The target is the UPF0102 protein CUN50_04320 from Chloroflexota.

Target sequence: MPDKPNRRKQGAQGELRAEQALQRAGYRIVARNWRCSEGEIDLIAYHEGEYVFVEVRGCSVGVPAALESLSKRKIAHLQSVAQAYLHSLQQDDVPFRFDLVAIDYQSGAIEIVRDALAW

Starting binder sequence: MEEIVVKFRNDNSEIELLLARLKGRPVLRTRIKDKDDPDPIIIIRRVSEEEAERLARLMEELR

Computed backbone of the complex, before any changes:
Amino acid sequence: MPDKPNRRKQGAQGELRAEQALQRAGYRIVARNWRCSEGEIDLIAYHEGEYVFVEVRGCSVGVPAALESLSKRKIAHLQSVAQAYLHSLQQDDVPFRFDLVAIDYQSGAIEIVRDALAW
Amino acid sequence: MEEIVVKFRNDNSEIELLLARLKGRPVLRTRIKDKDDPDPIIIIRRVSEEEAERLARLMEELR
């Protein structure tokens, strides 16, 4: 069998830490690693009256690099996944947003970037 | 816009507000450290240029 990618272990640990940070910030986690035919999203939460779709990204140089890693194709992908999730709940007209959790691999710092796709 | 930092303390928390630019856009970074928690909560949100101007005036008054 091929070796498991190191990225999988880092991703799972990072997602757990991201989930904990979001919970301490008052987010309620409603789904993890949700998948559909359009793709996948790391975390889905509810916060301040709206659904929040969360992508967890690691980098070595902090938030600017994490934001730059969100290509236009990735952004469109995330938007499609969000629509699919809300459709599956029959909640077509509810407020929602996208947040990014940026993890600095070297320091371990975690920052929640609200409305990250509107940058 | 110049970076502006304001720090508050109440009985259970320290709060730091930083108004700055990230990738050319004004942002408000909020750092909340609760007495009983090992890690701070750090939240970054974008603000409009108009909101940043208003925040800058308010934060200068609180310094």

All structures and binding effects are computed predictions, and none is measured experimentally.

The first mutant carries R25H on the binder's third strand, where arginine only grazes target W119. The model predicts improved binding, and R25H is kept. Histidine makes the same marginal contact, so the contacts do not explain the gain.

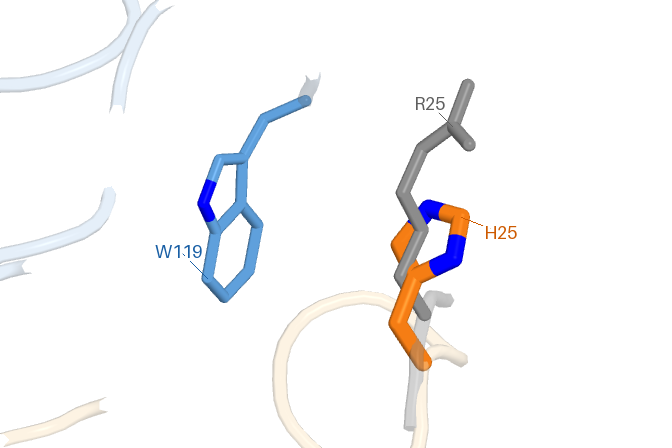
R25H beside target W119, with the old side chain gray, the new one orange and the target blue. Throughout, dashed lines are the polar contacts of just the one model drawn; a bond that most other predictions lack is treated as absent in the text.

In K23L+P40K+I44T+R46V, binder loop residue K23 starts against target P64 and E68. On the binder's fourth strand, P40 grazes target R24, I44 touches target E111 and pairs with the backbone of I112 and R114, and R46 meets target A118 and W119. When these replacements enter the best design so far, predicted binding improves, and all four are kept. L23, T44 and V46 all contact target W119, T44 also touches target V63 and hydrogen-bonds to E111, and K40 bonds to the target backbone at I110. Removing proline may extend the strand pairing, but no replacement can be credited alone.

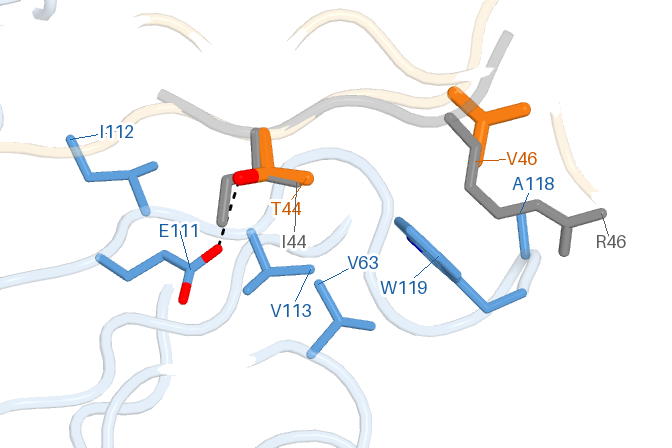
I44T and R46V with target V63, E111, A118 and W119.

I43L alters a fourth-strand residue that rests on target I112 and R114. With it, the binder is expected to fall far short of the best design so far. No reliable binding arrangement emerges. Since the two side chains are equal in size, the site may depend on isoleucine's branching next to the backbone, which suits a strand.

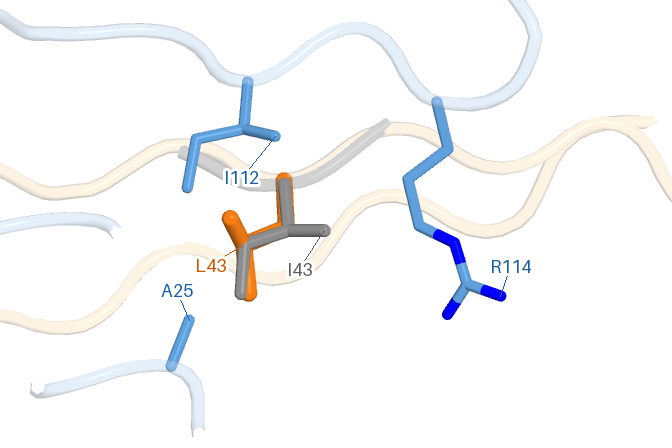
I43L overlaid on the earlier pose, with target A25, I112 and R114.

E16R+L19V+D37G+D39I changes two second-strand residues without steady target contacts, along with loop residues D37 and D39, which form salt bridges to target R24 and R17, respectively. Against the best design so far, predicted binding is far weaker. The complex cannot be modelled with confidence. Removing both acids beside the target arginines is a plausible cause, though the strand replacements may contribute.

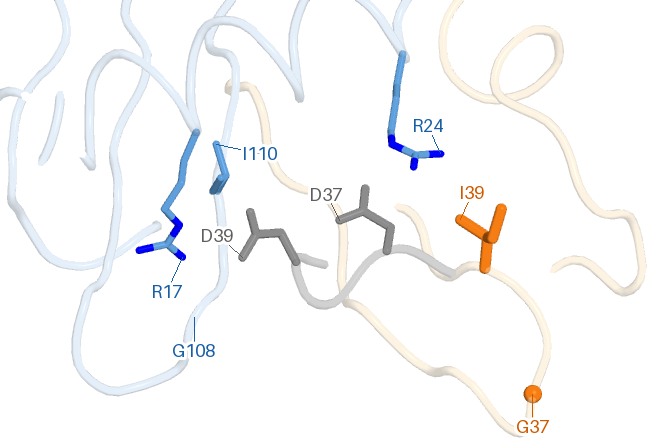
D39I and D37G overlaid on the earlier pose, with target R17, R24 and I110.

In I41K+V46L, the original I41 lies against target A21 and R24, and V46 against target W119. If tested, this mutant is predicted to come out far behind the best design so far. Its placement is uncertain. Lysine would bring positive charge into a nonpolar contact beside target R24, but its effect cannot be separated from that of V46L.

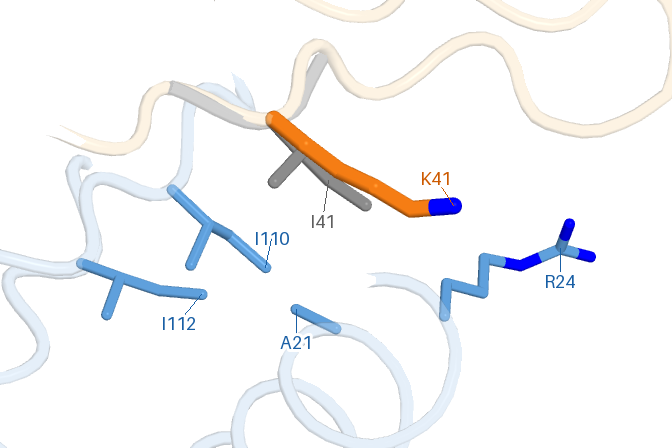
I41K overlaid on the earlier pose, with target A21, R24, I110 and I112.

D37E+T44K lengthens the acid paired with target R24 and replaces the threonine that meets target V63, E111 and W119. The pair amounts to a large downgrade in predicted binding. No dependable complex results, perhaps because lysine is too long and charged for the partly nonpolar site around binder position 44.

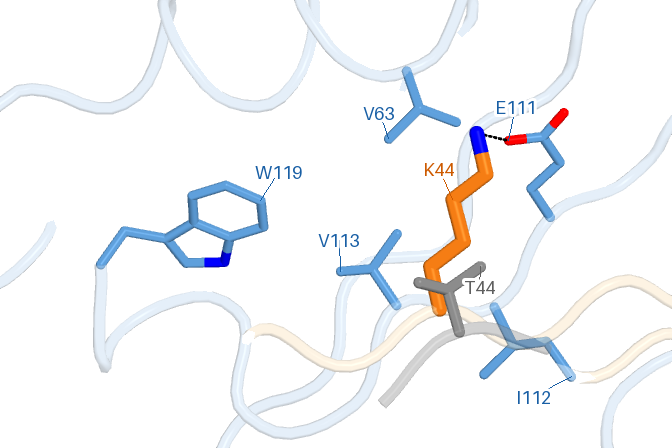
T44K with target V63, E111, V113 and W119.

H25R+D37Y+K40E+V46R restores arginine at two binder positions beside target W119, removes an acid paired with target R24, and changes the residue bonded to the backbone of target I110. The model predicts severely impaired binding. It finds no convincing placement. Both arginines occur in the starting interface, which casts some suspicion on D37Y and K40E without isolating either.

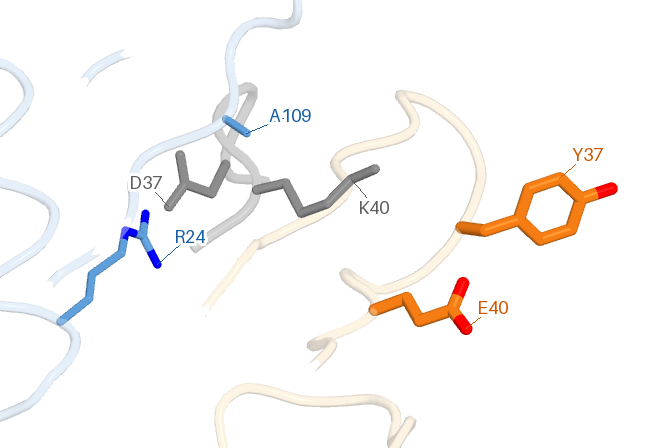
K40E and D37Y overlaid on the earlier pose, with target R24 and A109.

H25K replaces the histidine that brushes target W119. When it is introduced into the best design so far, predicted binding is greatly weakened. The binder has no well-defined position on the target. So slight a contact does not explain this, nor does charge alone, since the starting binder has arginine here.

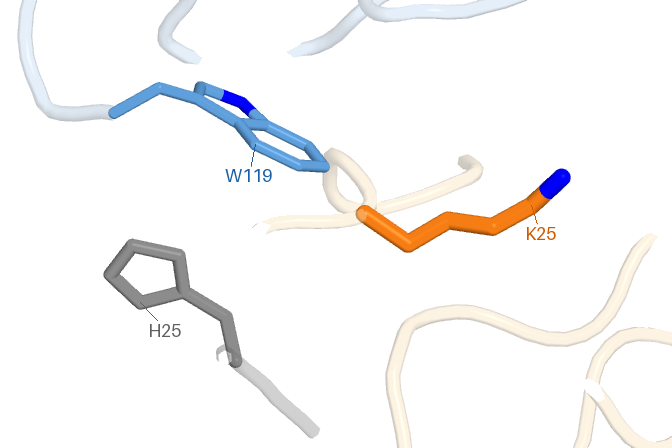
H25K overlaid on the earlier pose, with target W119.

D39L removes the loop acid that pairs with target R17 and leans on target I110. With it, the binder is expected to track the best design so far closely, and it is not kept. Leucine only skims target R17, A21 and I110, while binder K40 gains contact with target A109. The salt bridge therefore appears dispensable.

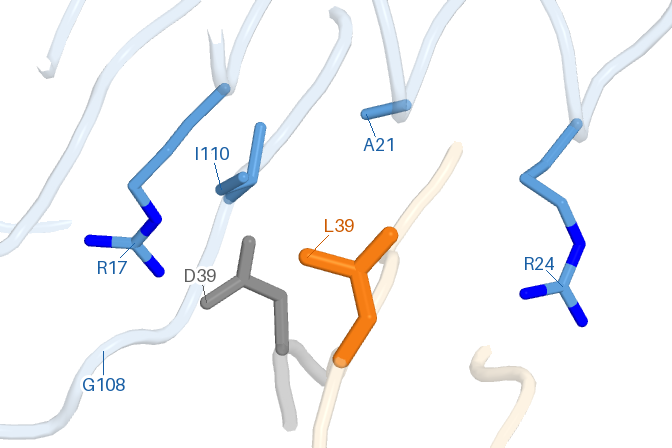
D39L with target R17, A21 and I110.

L22I+R31F changes a second-strand leucine lying on target V63 and W119, and a third-strand arginine with no steady target contact. Compared with the best design so far, predicted binding is stronger, and both replacements are carried forward. I22 keeps the same partners, and F31 makes no steady contact. Binder I42 and T44 gain packing against target V61 and E111, respectively, while I43 loses target I112. The binder's sheet may settle differently, through either replacement or both.

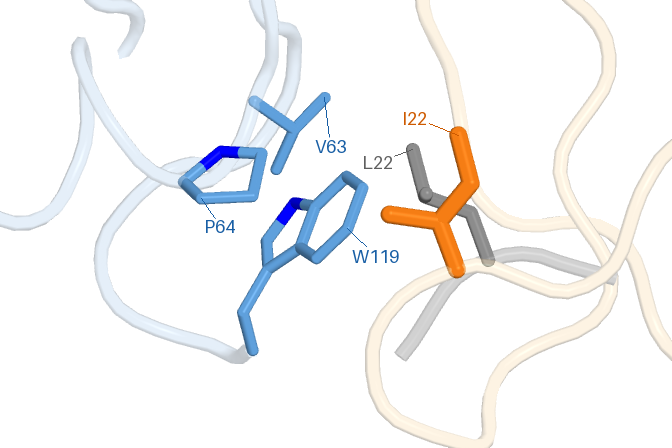
L22I with target V63, P64 and W119.

R29Q+R45W replaces two binder arginines: R29 forms a salt bridge with target E111, and R45 lies against target R114 despite their like charges. This mutant is predicted to finish far behind the best design so far. No trustworthy arrangement is found. Any relief of repulsion seems outweighed by the lost salt bridge, the bulk of tryptophan, or both.

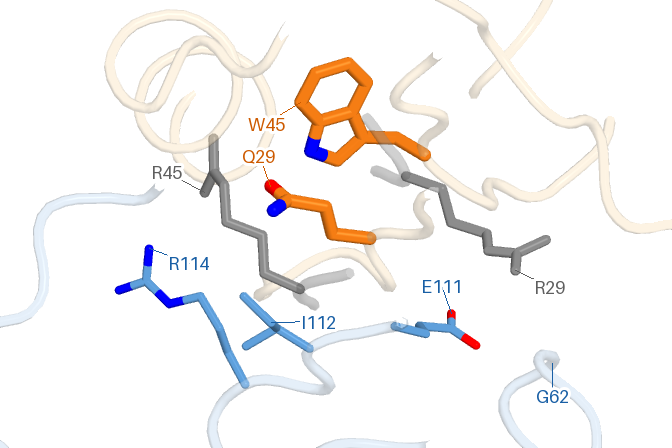
R29Q and R45W overlaid on the earlier pose, with target E111 and R114.

T44K alone replaces the threonine that sits against target V63, E111 and W119 and hydrogen-bonds to E111. It represents a large downgrade in computed binding. The complex is again unresolved, now without D37E. A compact side chain such as threonine or the original isoleucine probably fits where lysine cannot, despite the nearby target acid.

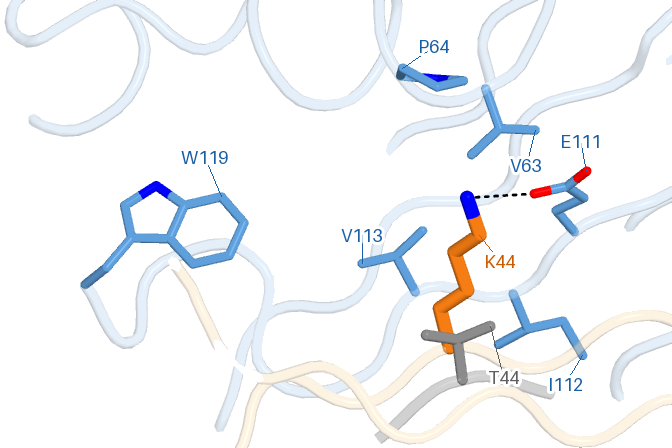
T44K with target V63, P64, E111 and W119.

D39N neutralizes the binder acid that contacts target R17 and I110. The model predicts essentially unaltered binding, and D39 stays. Asparagine hydrogen-bonds to target R17 and still touches I110, again suggesting that charge is optional here. Binder I43 gains target A25, while D37 loses target R24 and T44 loses its packing against target E111.

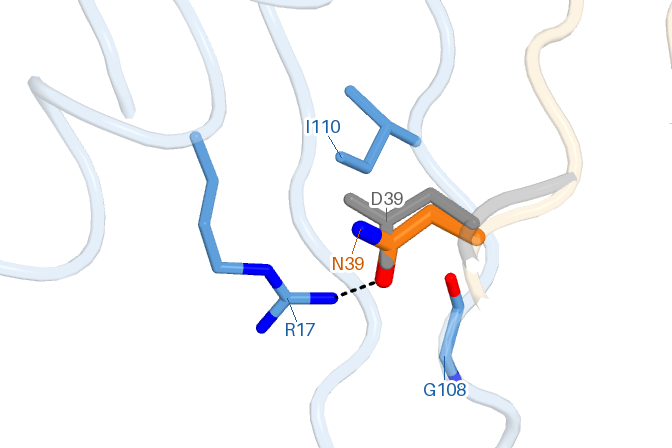
D39N with target R17, G108 and I110.

A20G removes a second-strand methyl group that has no steady target contact. When it enters the best design so far, predicted binding weakens. Glycine makes no steady contact either, and binder T44 loses its packing against target E111. That same loss carries no evident penalty in D39N, so a more flexible binder strand is the likelier cause.

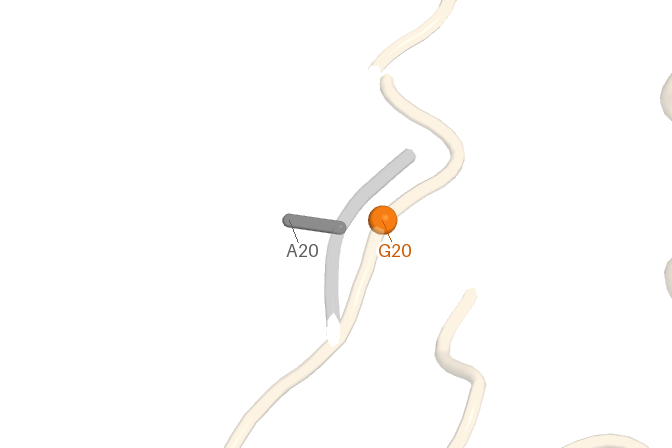
A20G, with no target residue close enough to be drawn.

I43L+R45I changes two fourth-strand residues that both rest on target R114. With this pair, the binder is expected to underperform the best design so far by a wide margin. It cannot be placed reliably. I43L alone has a similar effect in the earlier design and may suffice here, leaving the role of R45I unknown.

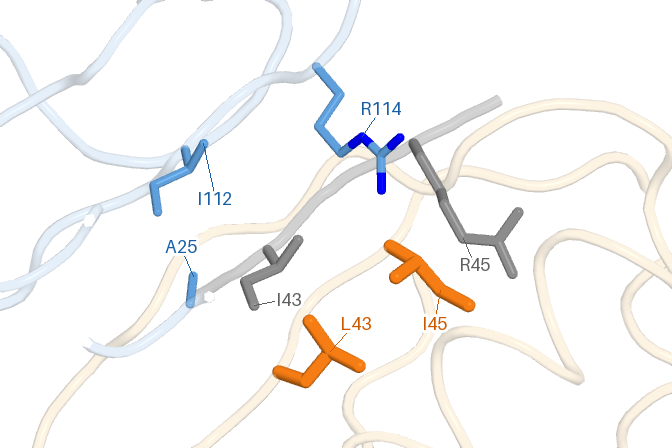
I43L and R45I overlaid on the earlier pose, with target A25, I112 and R114.

I41W enlarges the binder residue facing A21 and R24 on a target helix. Relative to the best design so far, predicted binding is far weaker. Tryptophan retains both partners and adds target Q20, but binder D37 loses its packing against target R24. The large ring probably crowds a site better suited to isoleucine.

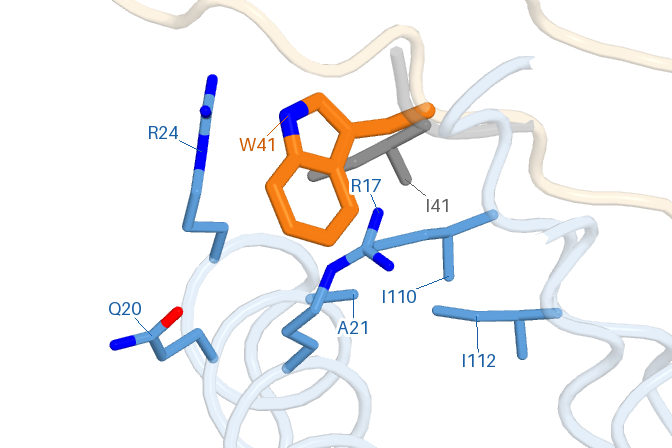
I41W with target Q20, A21 and R24.

I22R+D37E+K40R+I42L alters binder I22 on target V63 and W119, D37 on target R24, K40 on target A109 and I110, and I42 on target V61 and E111. If tested, it is predicted to fall far behind the best design so far. R22 trades its nonpolar contacts for a salt bridge to target E111, E37 loses the salt bridge to target R24, and R40 only grazes target I110. L42 keeps its backbone bonds but loses target V61. These losses probably outweigh the gains, which include binder D39 bonding to the backbone of target R24, though no single cause is isolated.

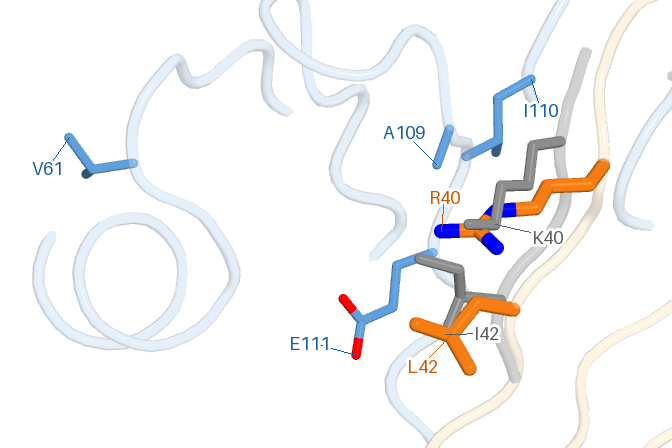
I42L and K40R with target V61, A109, I110 and E111.

D39E lengthens the loop acid that meets target R17 and I110. It counts as a downgrade in predicted binding. Glutamate keeps the salt bridge but leaves target I110, and binder T44 loses its packing against target E111. Similar losses are tolerated in D39L and D39N, so the contacts do not fully explain the result.

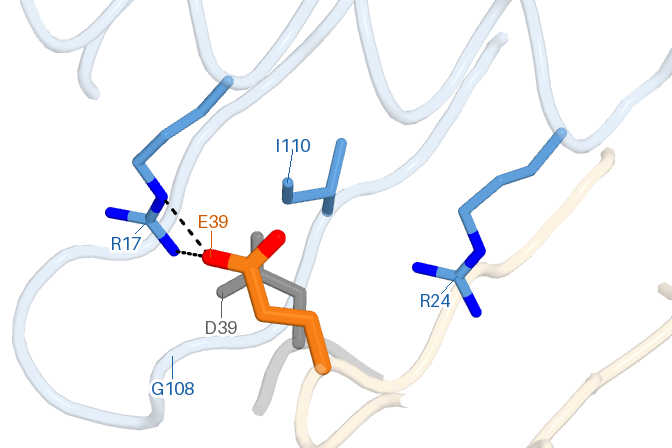
D39E with target R17, R24 and I110.

The overall best design carries L22I+K23L+R25H+R31F+P40K+I44T+R46V. It is predicted to bind far better than the starting binder, and its interface is modelled with confidence.

Final binder sequence: MEEIVVKFRNDNSEIELLLARILGHPVLRTFIKDKDDPDKIIITRVVSEEEAERLARLMEELR

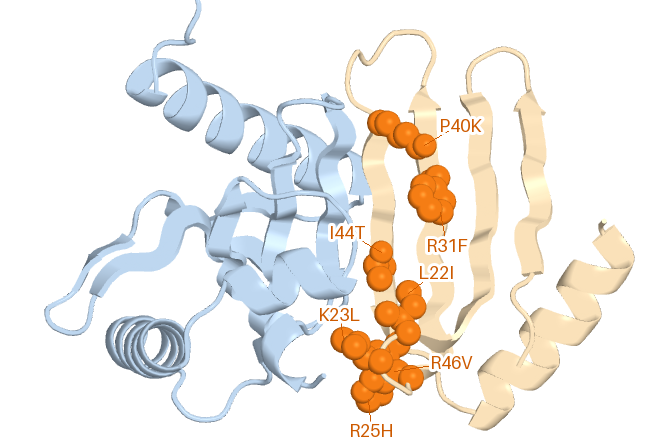
The final complex, with the target pale blue, the binder pale orange and side chains that differ from the start as orange spheres.

The predictions favor a binder strand whose positions 40, 42 and 44 pair with the target backbone at I110, I112 and R114. Along it, they favor a residue other than proline at 40, followed by compact side chains branched next to the backbone: isoleucine at 41 to 43 and threonine at 44, which can hydrogen-bond to target E111. Nonpolar binder residues I22, V27 and V46 gather around target W119, joined by histidine, the preferred residue at 25. Salt bridges link binder R29 to target E111, and binder D34 and D37 to target R24, although their separate contributions are unresolved. Binder position 39 accepts aspartate, asparagine or leucine, but does less well with glutamate.

The clearest things to avoid in the binder, according to the predictions, are tryptophan at 41, leucine at 43, lysine at 25 or 44, and glycine at 20.